# Reshaping a minibinder for dihydrofolate reductase

The starting design is a 90-residue minibinder with four helices, and the predictions find no settled way for it to sit on its target, dihydrofolate reductase. All structures here are computed, and every binding outcome is judged from them rather than measured.

Target sequence: MSVMQPVLSVIAAVSRNGVIGRDGDMPWRLSSDLKRFKALTMGAPIIMGRKTFESIGKPLPGRLNIVVTRNYDWAADGAMRVGSLDAALELATAHLESAEPDPDDPDAELPDEVFVIGGGEIYAQAMGMADTLYITEVLAEIEGDTHFPEIDPAVWEEVETEDVPAGEKDSHPTRFVVHERRTESN

Starting binder: MRLTRREVWEEAARRAVRHGGRPHALNKFRRELRRRGDEEAARVVFEVLRLYFPLLFERYLGEDGDDEEFLRRQREVAEEIRRRYEEEYR

Predicted structure:
Amino acid sequence: MSVMQPVLSVIAAVSRNGVIGRDGDMPWRLSSDLKRFKALTMGAPIIMGRKTFESIGKPLPGRLNIVVTRNYDWAADGAMRVGSLDAALELATAHLESAEPDPDDPDAELPDEVFVIGGGEIYAQAMGMADTLYITEVLAEIEGDTHFPEIDPAVWEEVETEDVPAGEKDSHPTRFVVHERRTESN
Amino acid sequence: MRLTRREVWEEAARRAVRHGGRPHALNKFRRELRRRGDEEAARVVFEVLRLYFPLLFERYLGEDGDDEEFLRRQREVAEEIRRRYEEEYR
């Protein structure tokens, strides 16, 4: 029936020195990370700022694209505009709650996760609320003008890691890290 | 109650097949195991999820919007996970 409380997740690629963007774009190419991004987010609502949506250039298929902007006149086919992150979360939650089980398989697991995919202002707002961070550490120091918020190890525990050598279509090796918010009993 | 590595692979393969290879089923299983305190089992589910990514998406990143092909490939990945379980533990 309803998803009682969806999992709020942040997914980002971040350089060694914290950069997530340069001149409104990303200064790296990580083909293997894009494959992982699609796998993790497919079927889930995705929340982003306007600049991130415009950088991608089109709505991402199979996912509810929610764009946060205070520009009430902004619109794009395949995207839902909202005025704030809180409004985005409400829309994403309602979308997940409206999902109906397949009548031929009523016990099938339904998606329960919402992803924040950037940019820097939206990431900063989300850090206090998120349950999980999916971080691709780009193993290079990169010049850039947009940075990811601090990941405080007192708040976040690294629960999974994977070193990823650079593939043929990757500009850099990476380290994929899943962080979960620590409970007070930790 | 902690699950063995074999039990995790068996359940992960079962969930992958049942849900047409959709990744959320394994990710929910991983989170369930963590909530129960079985962090080692959750790590094993992550190993299964990790193998799943390269098998699923090599073809689709360049052809975004072909949802039917994507869903078909997900089912093929689920079968590959089951095949690896059987090779390892049969």

Each mutant is built on, and compared with, the best design so far, called the template.

## D64L

Binder Asp64 lies in a loop and, without a reliable pose, has no known partners. With leucine there, predicted affinity decreases. The mutant's placement is also uncertain, so contacts cannot say why.

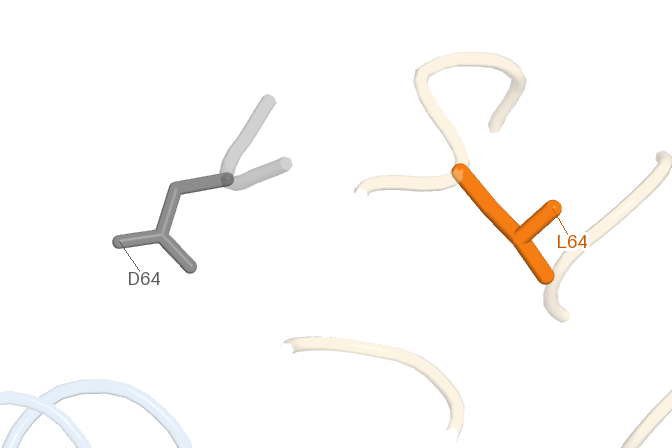
D64L, with the old binder laid onto the new pose, the old side chain gray and the new one orange; target residues, blue in other close-ups, are too distant to draw. Only one of the repeated predictions is pictured each time, with dashes for its possible hydrogen bonds; the text counts only contacts that most of the models share.

## F46D

Phe46, in the binder's third helix and likewise without assignable contacts, becomes aspartate. The modelled interaction gets weaker. Trading the ring for a small acid produces no dependable pose.

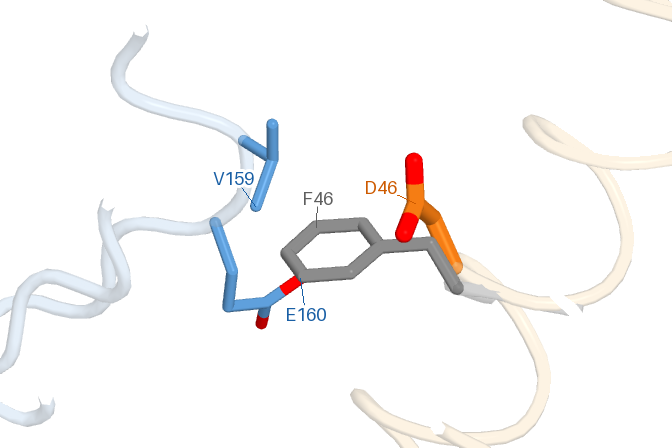
F46D beside target Val159 and Glu160, with the old binder laid onto the new pose.

## F46K

The same phenylalanine now becomes lysine. This mutant is expected to be a weaker binder, and its pose stays unresolved. Since both charges do harm, the position may prefer a hydrophobic side chain.

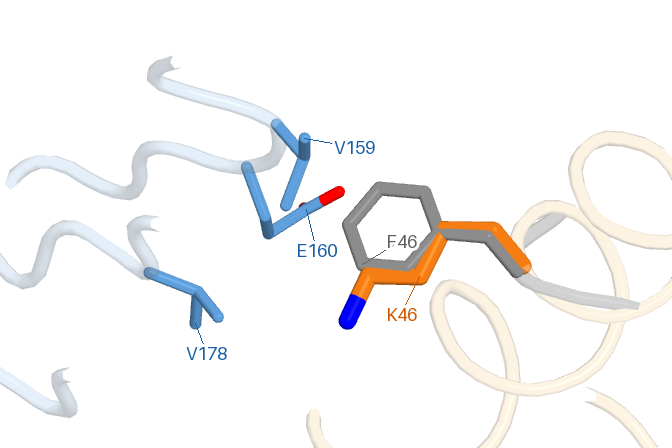
F46K near target Val159, Glu160 and Val178, with the old binder overlaid on the new pose.

## R18K + N27L + D64L

These mutations alter binder Arg18 in the first helix, Asn27 in the second and the loop's Asp64, none with established contacts. Predicted affinity decreases. No trustworthy pose emerges to explain it, although D64L is already unfavorable alone.

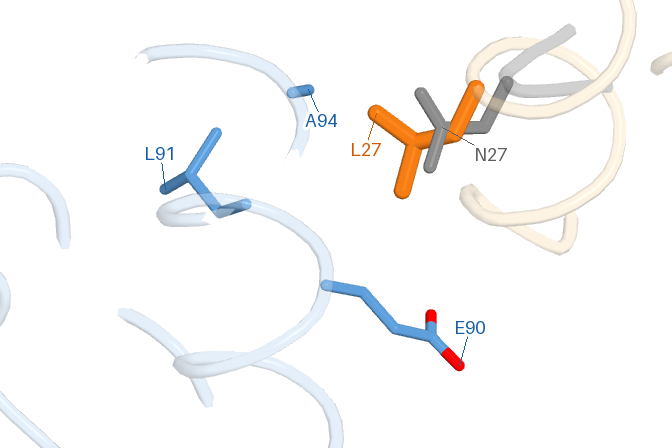
N27L with target Glu90, Leu91 and Ala94, the old binder superimposed on the new pose.

## F70W

In the binder's fourth helix, Phe70, whose partners are undefined, grows into tryptophan. Predicted affinity is about unchanged, and the starting design remains the template. Trp70 rests against target Lys38, Ala39 and Met42, but those contacts bring no clear advantage.

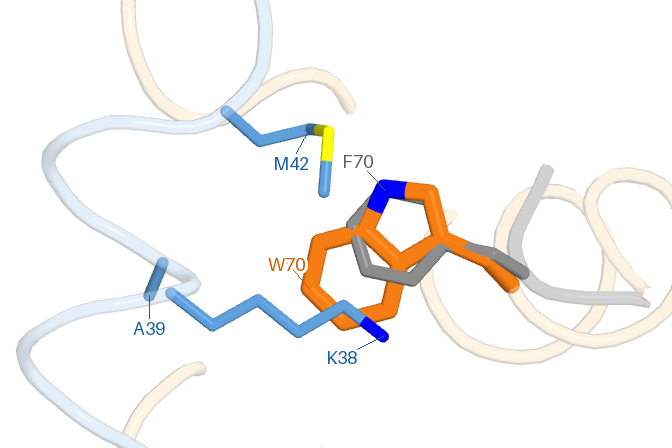
F70W with target Lys38, Ala39 and Met42.

## F57N

Binder Phe57, in the third helix and with no defined partner, becomes a smaller, polar asparagine. The modelled interaction gets much stronger, and this mutant becomes the template.

Asn57 forms a hydrogen bond with target Lys35. An amide can accept and donate hydrogen bonds, so it probably suits this polar spot better than a bulky hydrocarbon ring.

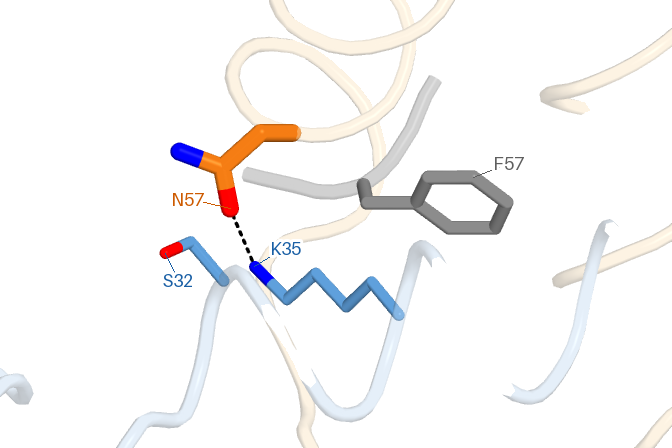
F57N with target Ser32 and Lys35, the old binder laid onto the new pose.

## K28R

Lys28, in the binder's second helix, lies against target Glu109 and Asp112, forming a salt bridge with Glu109 and a hydrogen bond to the Leu110 backbone. When it becomes arginine, predicted affinity decreases sharply.

Arg28 keeps both polar links and adds a salt bridge to Asp112, though it no longer nestles against Glu109. These contacts do not explain so large a loss.

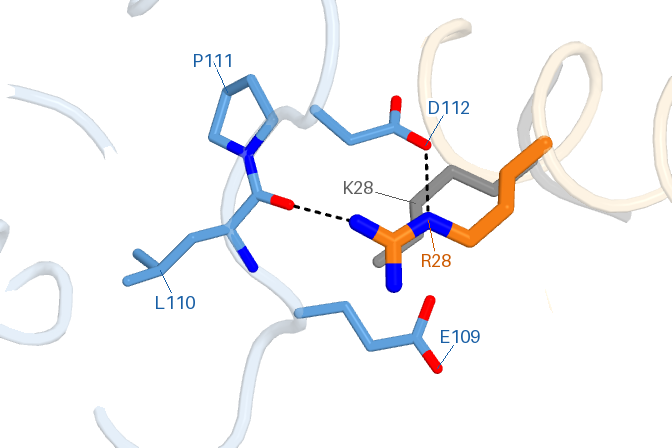
K28R beside target Glu109, Leu110, Pro111 and Asp112.

## R15V + F53Y + Y60E

In the template, Arg15 of the first helix pairs with target Glu109, and Phe53 of the third leans on target Arg36 and Leu40. Loop residue Tyr60 touches target Lys35 and hydrogen-bonds to it through its own backbone. Changing all three makes the modelled interaction weaker.

Val15 has no lasting contact, Tyr53 keeps only Arg36, and Glu60 bridges to target Lys169 instead. Binder Asn57 also loses its hydrogen bond to Lys35. The new salt bridge apparently cannot offset these losses.

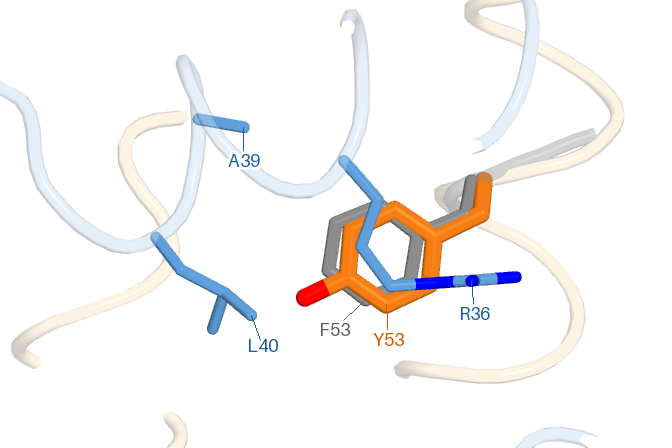
F53Y with target Arg36, Ala39 and Leu40.

## P23W

Binder Pro23, in the second helix, sits against target Ala39 and Leu40. Tryptophan leaves predicted affinity roughly where it is, so proline stays.

Trp23 keeps both partners and reaches target Tyr134. Binder Asn27, Phe46 and Tyr60 gain contacts while Arg15, Lys28 and Arg31 lose some, and the changes may simply cancel.

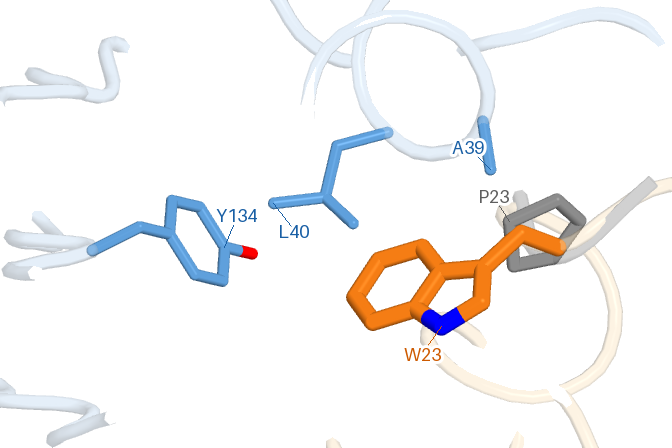
P23W with target Ala39, Leu40 and Tyr134.

## F53R

Arginine replaces binder Phe53, the ring lying on target Arg36 and Leu40. The result is expected to be a much weaker binder, and it no longer has a reliable pose. A positive charge is plausibly a poor neighbor for another arginine and a nonpolar leucine.

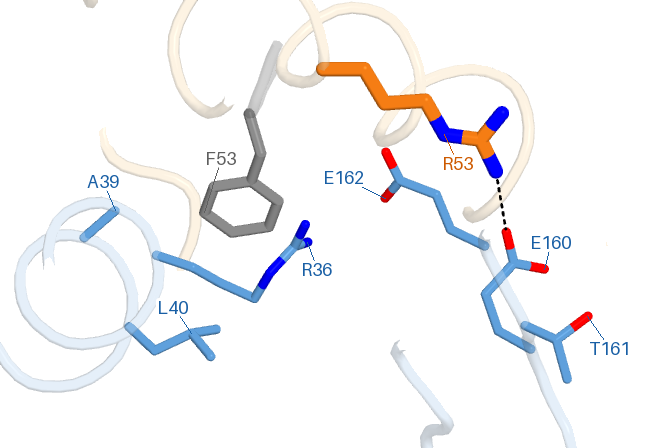
F53R among target Arg36, Ala39, Leu40, Glu160, Thr161 and Glu162.

## N27E + K28R + L61K

Binder Asn27 only grazes target Leu40, Glu113 and Tyr134, Lys28 holds the target's acidic loop around Glu109, and Leu61, in a binder loop, brushes target Lys35. With the three mutations together, predicted affinity increases, and all are carried forward.

Glu27 presses against Tyr134 and hydrogen-bonds to it. Arg28 lies against target Glu109 and Asp112, forms salt bridges with both and keeps the Leu110 backbone bond, while Lys61 has no steady partner. Binder Arg31 gives up its bridge to Asp112 and gains hydrogen bonds to target Thr132 and Tyr134. Less helpfully, binder Phe46 leaves target Val159, and binder Glu39 nears the like-charged target Glu157.

K28R alone is very damaging, so its effect evidently depends on its companions. Perhaps Glu27 balances and orients the nearby arginines, but no mutant isolates that contribution.

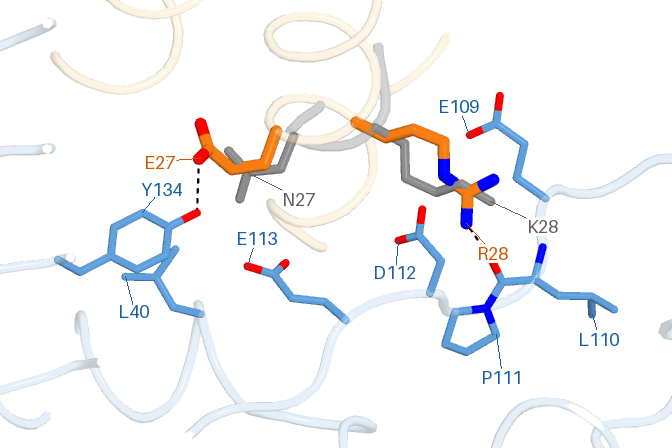
K28R and N27E with target residues including Glu109, Leu110, Asp112 and Tyr134.

## R15M + F53H + D67Y

Binder Arg15 pairs with target Glu109, and Phe53 covers target Arg36 and Leu40. Asp67, in the binder's fourth helix, bridges to target Lys38 and touches Pro61. Replacing them makes the modelled interaction far weaker.

The pose becomes uncertain. Removing complementary charges while making the ring smaller and more polar is a likely cause, though the effects cannot be separated.

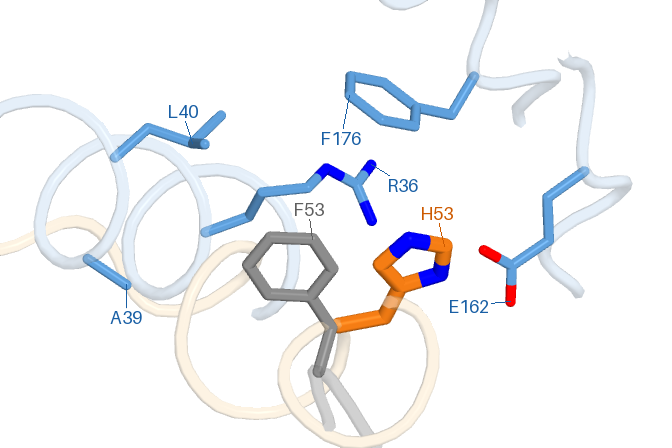
F53H near target Arg36, Leu40 and Phe176, with the mutant laid onto the template's pose.

## E32D + F46S + F53L

Glu32, in the binder's second helix, sits near another acid, target Glu109. Binder Phe46 contacts target Glu160, Phe176 and Val178, while Phe53 meets Arg36 and Leu40. Predicted affinity decreases steeply in this mutant.

Asp32 has no stable contact, Ser46 retains only Glu160, and Leu53 only Arg36. Binder Arg30 gains a salt bridge to Glu160, but binder Arg50 and Asn57 lose contacts. Shrinking both aromatic side chains probably costs more than easing the repulsion returns.

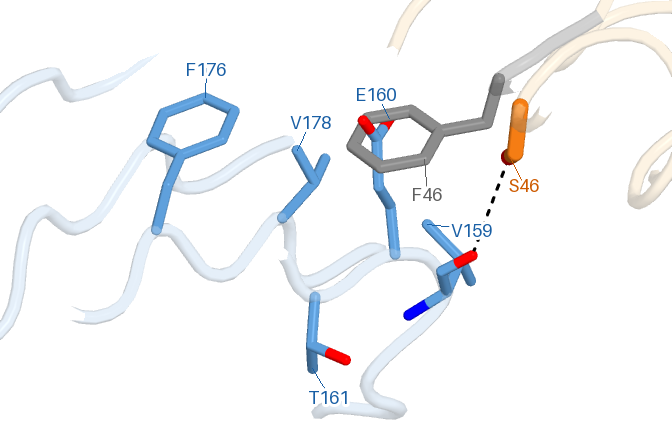
F46S with target Val159, Glu160, Thr161, Phe176 and Val178.

## F53M

Methionine, hydrophobic but flexible, replaces the binder's Phe53 ring over target Arg36 and Leu40. The modelled interaction gets much weaker.

Met53 touches target Lys35 and Arg36 but misses Leu40, and binder Pro23, Arg31 and Phe46 also lose contacts. This single mutation suggests that hydrophobicity is not enough and that the flat, rigid ring helps seat the wider interface.

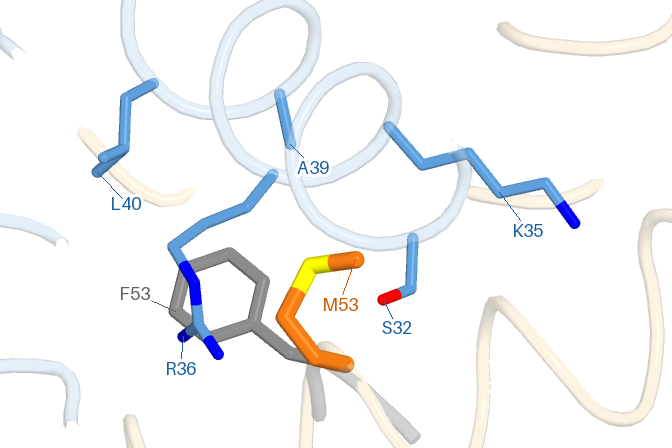
F53M with target Ser32, Lys35, Arg36, Ala39 and Leu40.

## R28K + F46L + F53R

Binder Arg28 grips the target's acidic loop, Phe46 lies on the patch around target Val178, and Phe53 on target Arg36 and Leu40. This combination is expected to bind far more weakly. It cannot be placed reliably, and F53R, which has that effect alone on an earlier template, may be sufficient explanation.

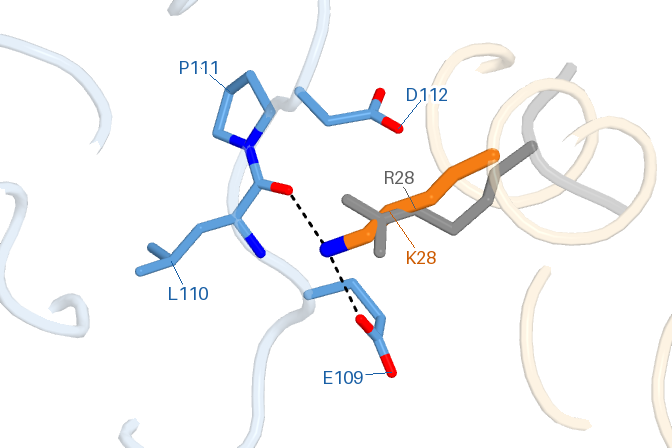
R28K beside target Glu109, Leu110, Pro111 and Asp112.

## R18K + E32L + Y52R

Binder Arg18 forms a salt bridge with target Asp105, Glu32 lies near target Glu109, and Tyr52 in the third helix just reaches target Ala39. On mutating them, predicted affinity decreases greatly. No dependable pose remains to show which change is responsible.

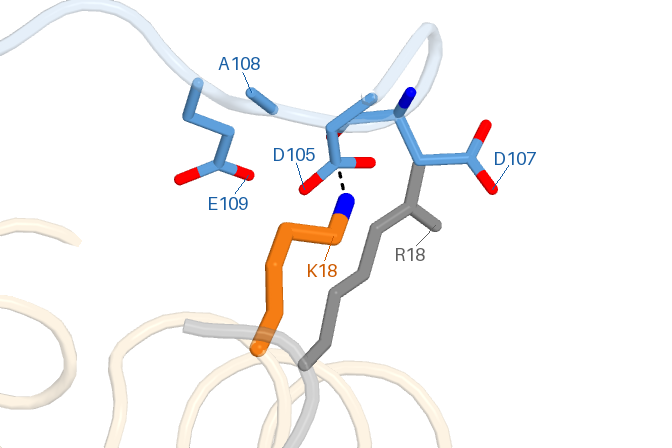
R18K with target Asp105, Asp107, Ala108 and Glu109.

## P54R

Pro54, within the binder's third helix, makes only glancing contact with target Glu162. With arginine in its place, the modelled interaction gets stronger, and the mutation is kept.

Arg54 itself has no persistent target contact. Elsewhere, binder His24 and Ala25 settle against target Glu109, and binder Arg31 gains a salt bridge to target Glu180. Proline interrupts helical hydrogen bonding, so removing it may improve the fit indirectly.

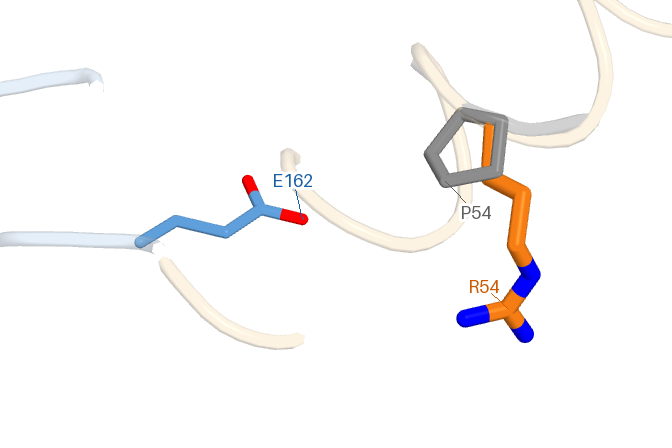
P54R with target Glu162.

## N27E + K28R + P54R + F57N + L61K

The best design carries these five mutations. It has a confidently modelled interface and is expected to be a much stronger binder than the starting design.

Final binder: MRLTRREVWEEAARRAVRHGGRPHALERFRRELRRRGDEEAARVVFEVLRLYFRLLNERYKGEDGDDEEFLRRQREVAEEIRRRYEEEYR

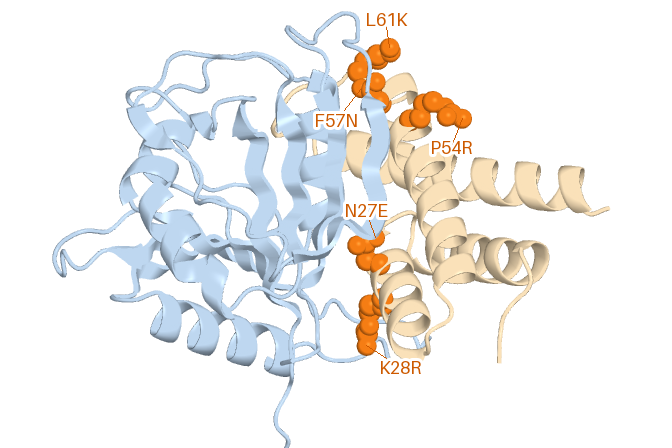
The final complex, with the target pale blue, the binder pale orange and side chains that differ from the start as orange spheres.

## What this target wants

Along the target helix from Ser32 to Leu40, the predictions favor a small polar amide at binder position 57, hydrogen-bonded to Lys35, and phenylalanine at 53, spanning Arg36 and Leu40. These positions have the clearest support from single mutations, and binder Pro23, Tyr60 and Phe70 fill out the same surface. Phenylalanine also appears preferred at 46, against target Glu160 and Val178.

The target's acidic patches are met by arginines in the model. Binder Arg15, Arg18 and Arg28 engage the loop bearing Asp105, Glu109 and Asp112, while Arg30, Arg31, Arg34 and Arg50 pair with glutamates on the strands. Binder acids contribute too: Glu27 bonds to target Tyr134, and Asp64 and Asp67 meet target Lys58 and Lys38.

The predictions also favor arginine over proline at binder position 54, apparently for indirect reasons. They argue against replacing Phe53, putting a charge at 46, or introducing Arg28 by itself, since it appears in an improved design only alongside Glu27 and Lys61.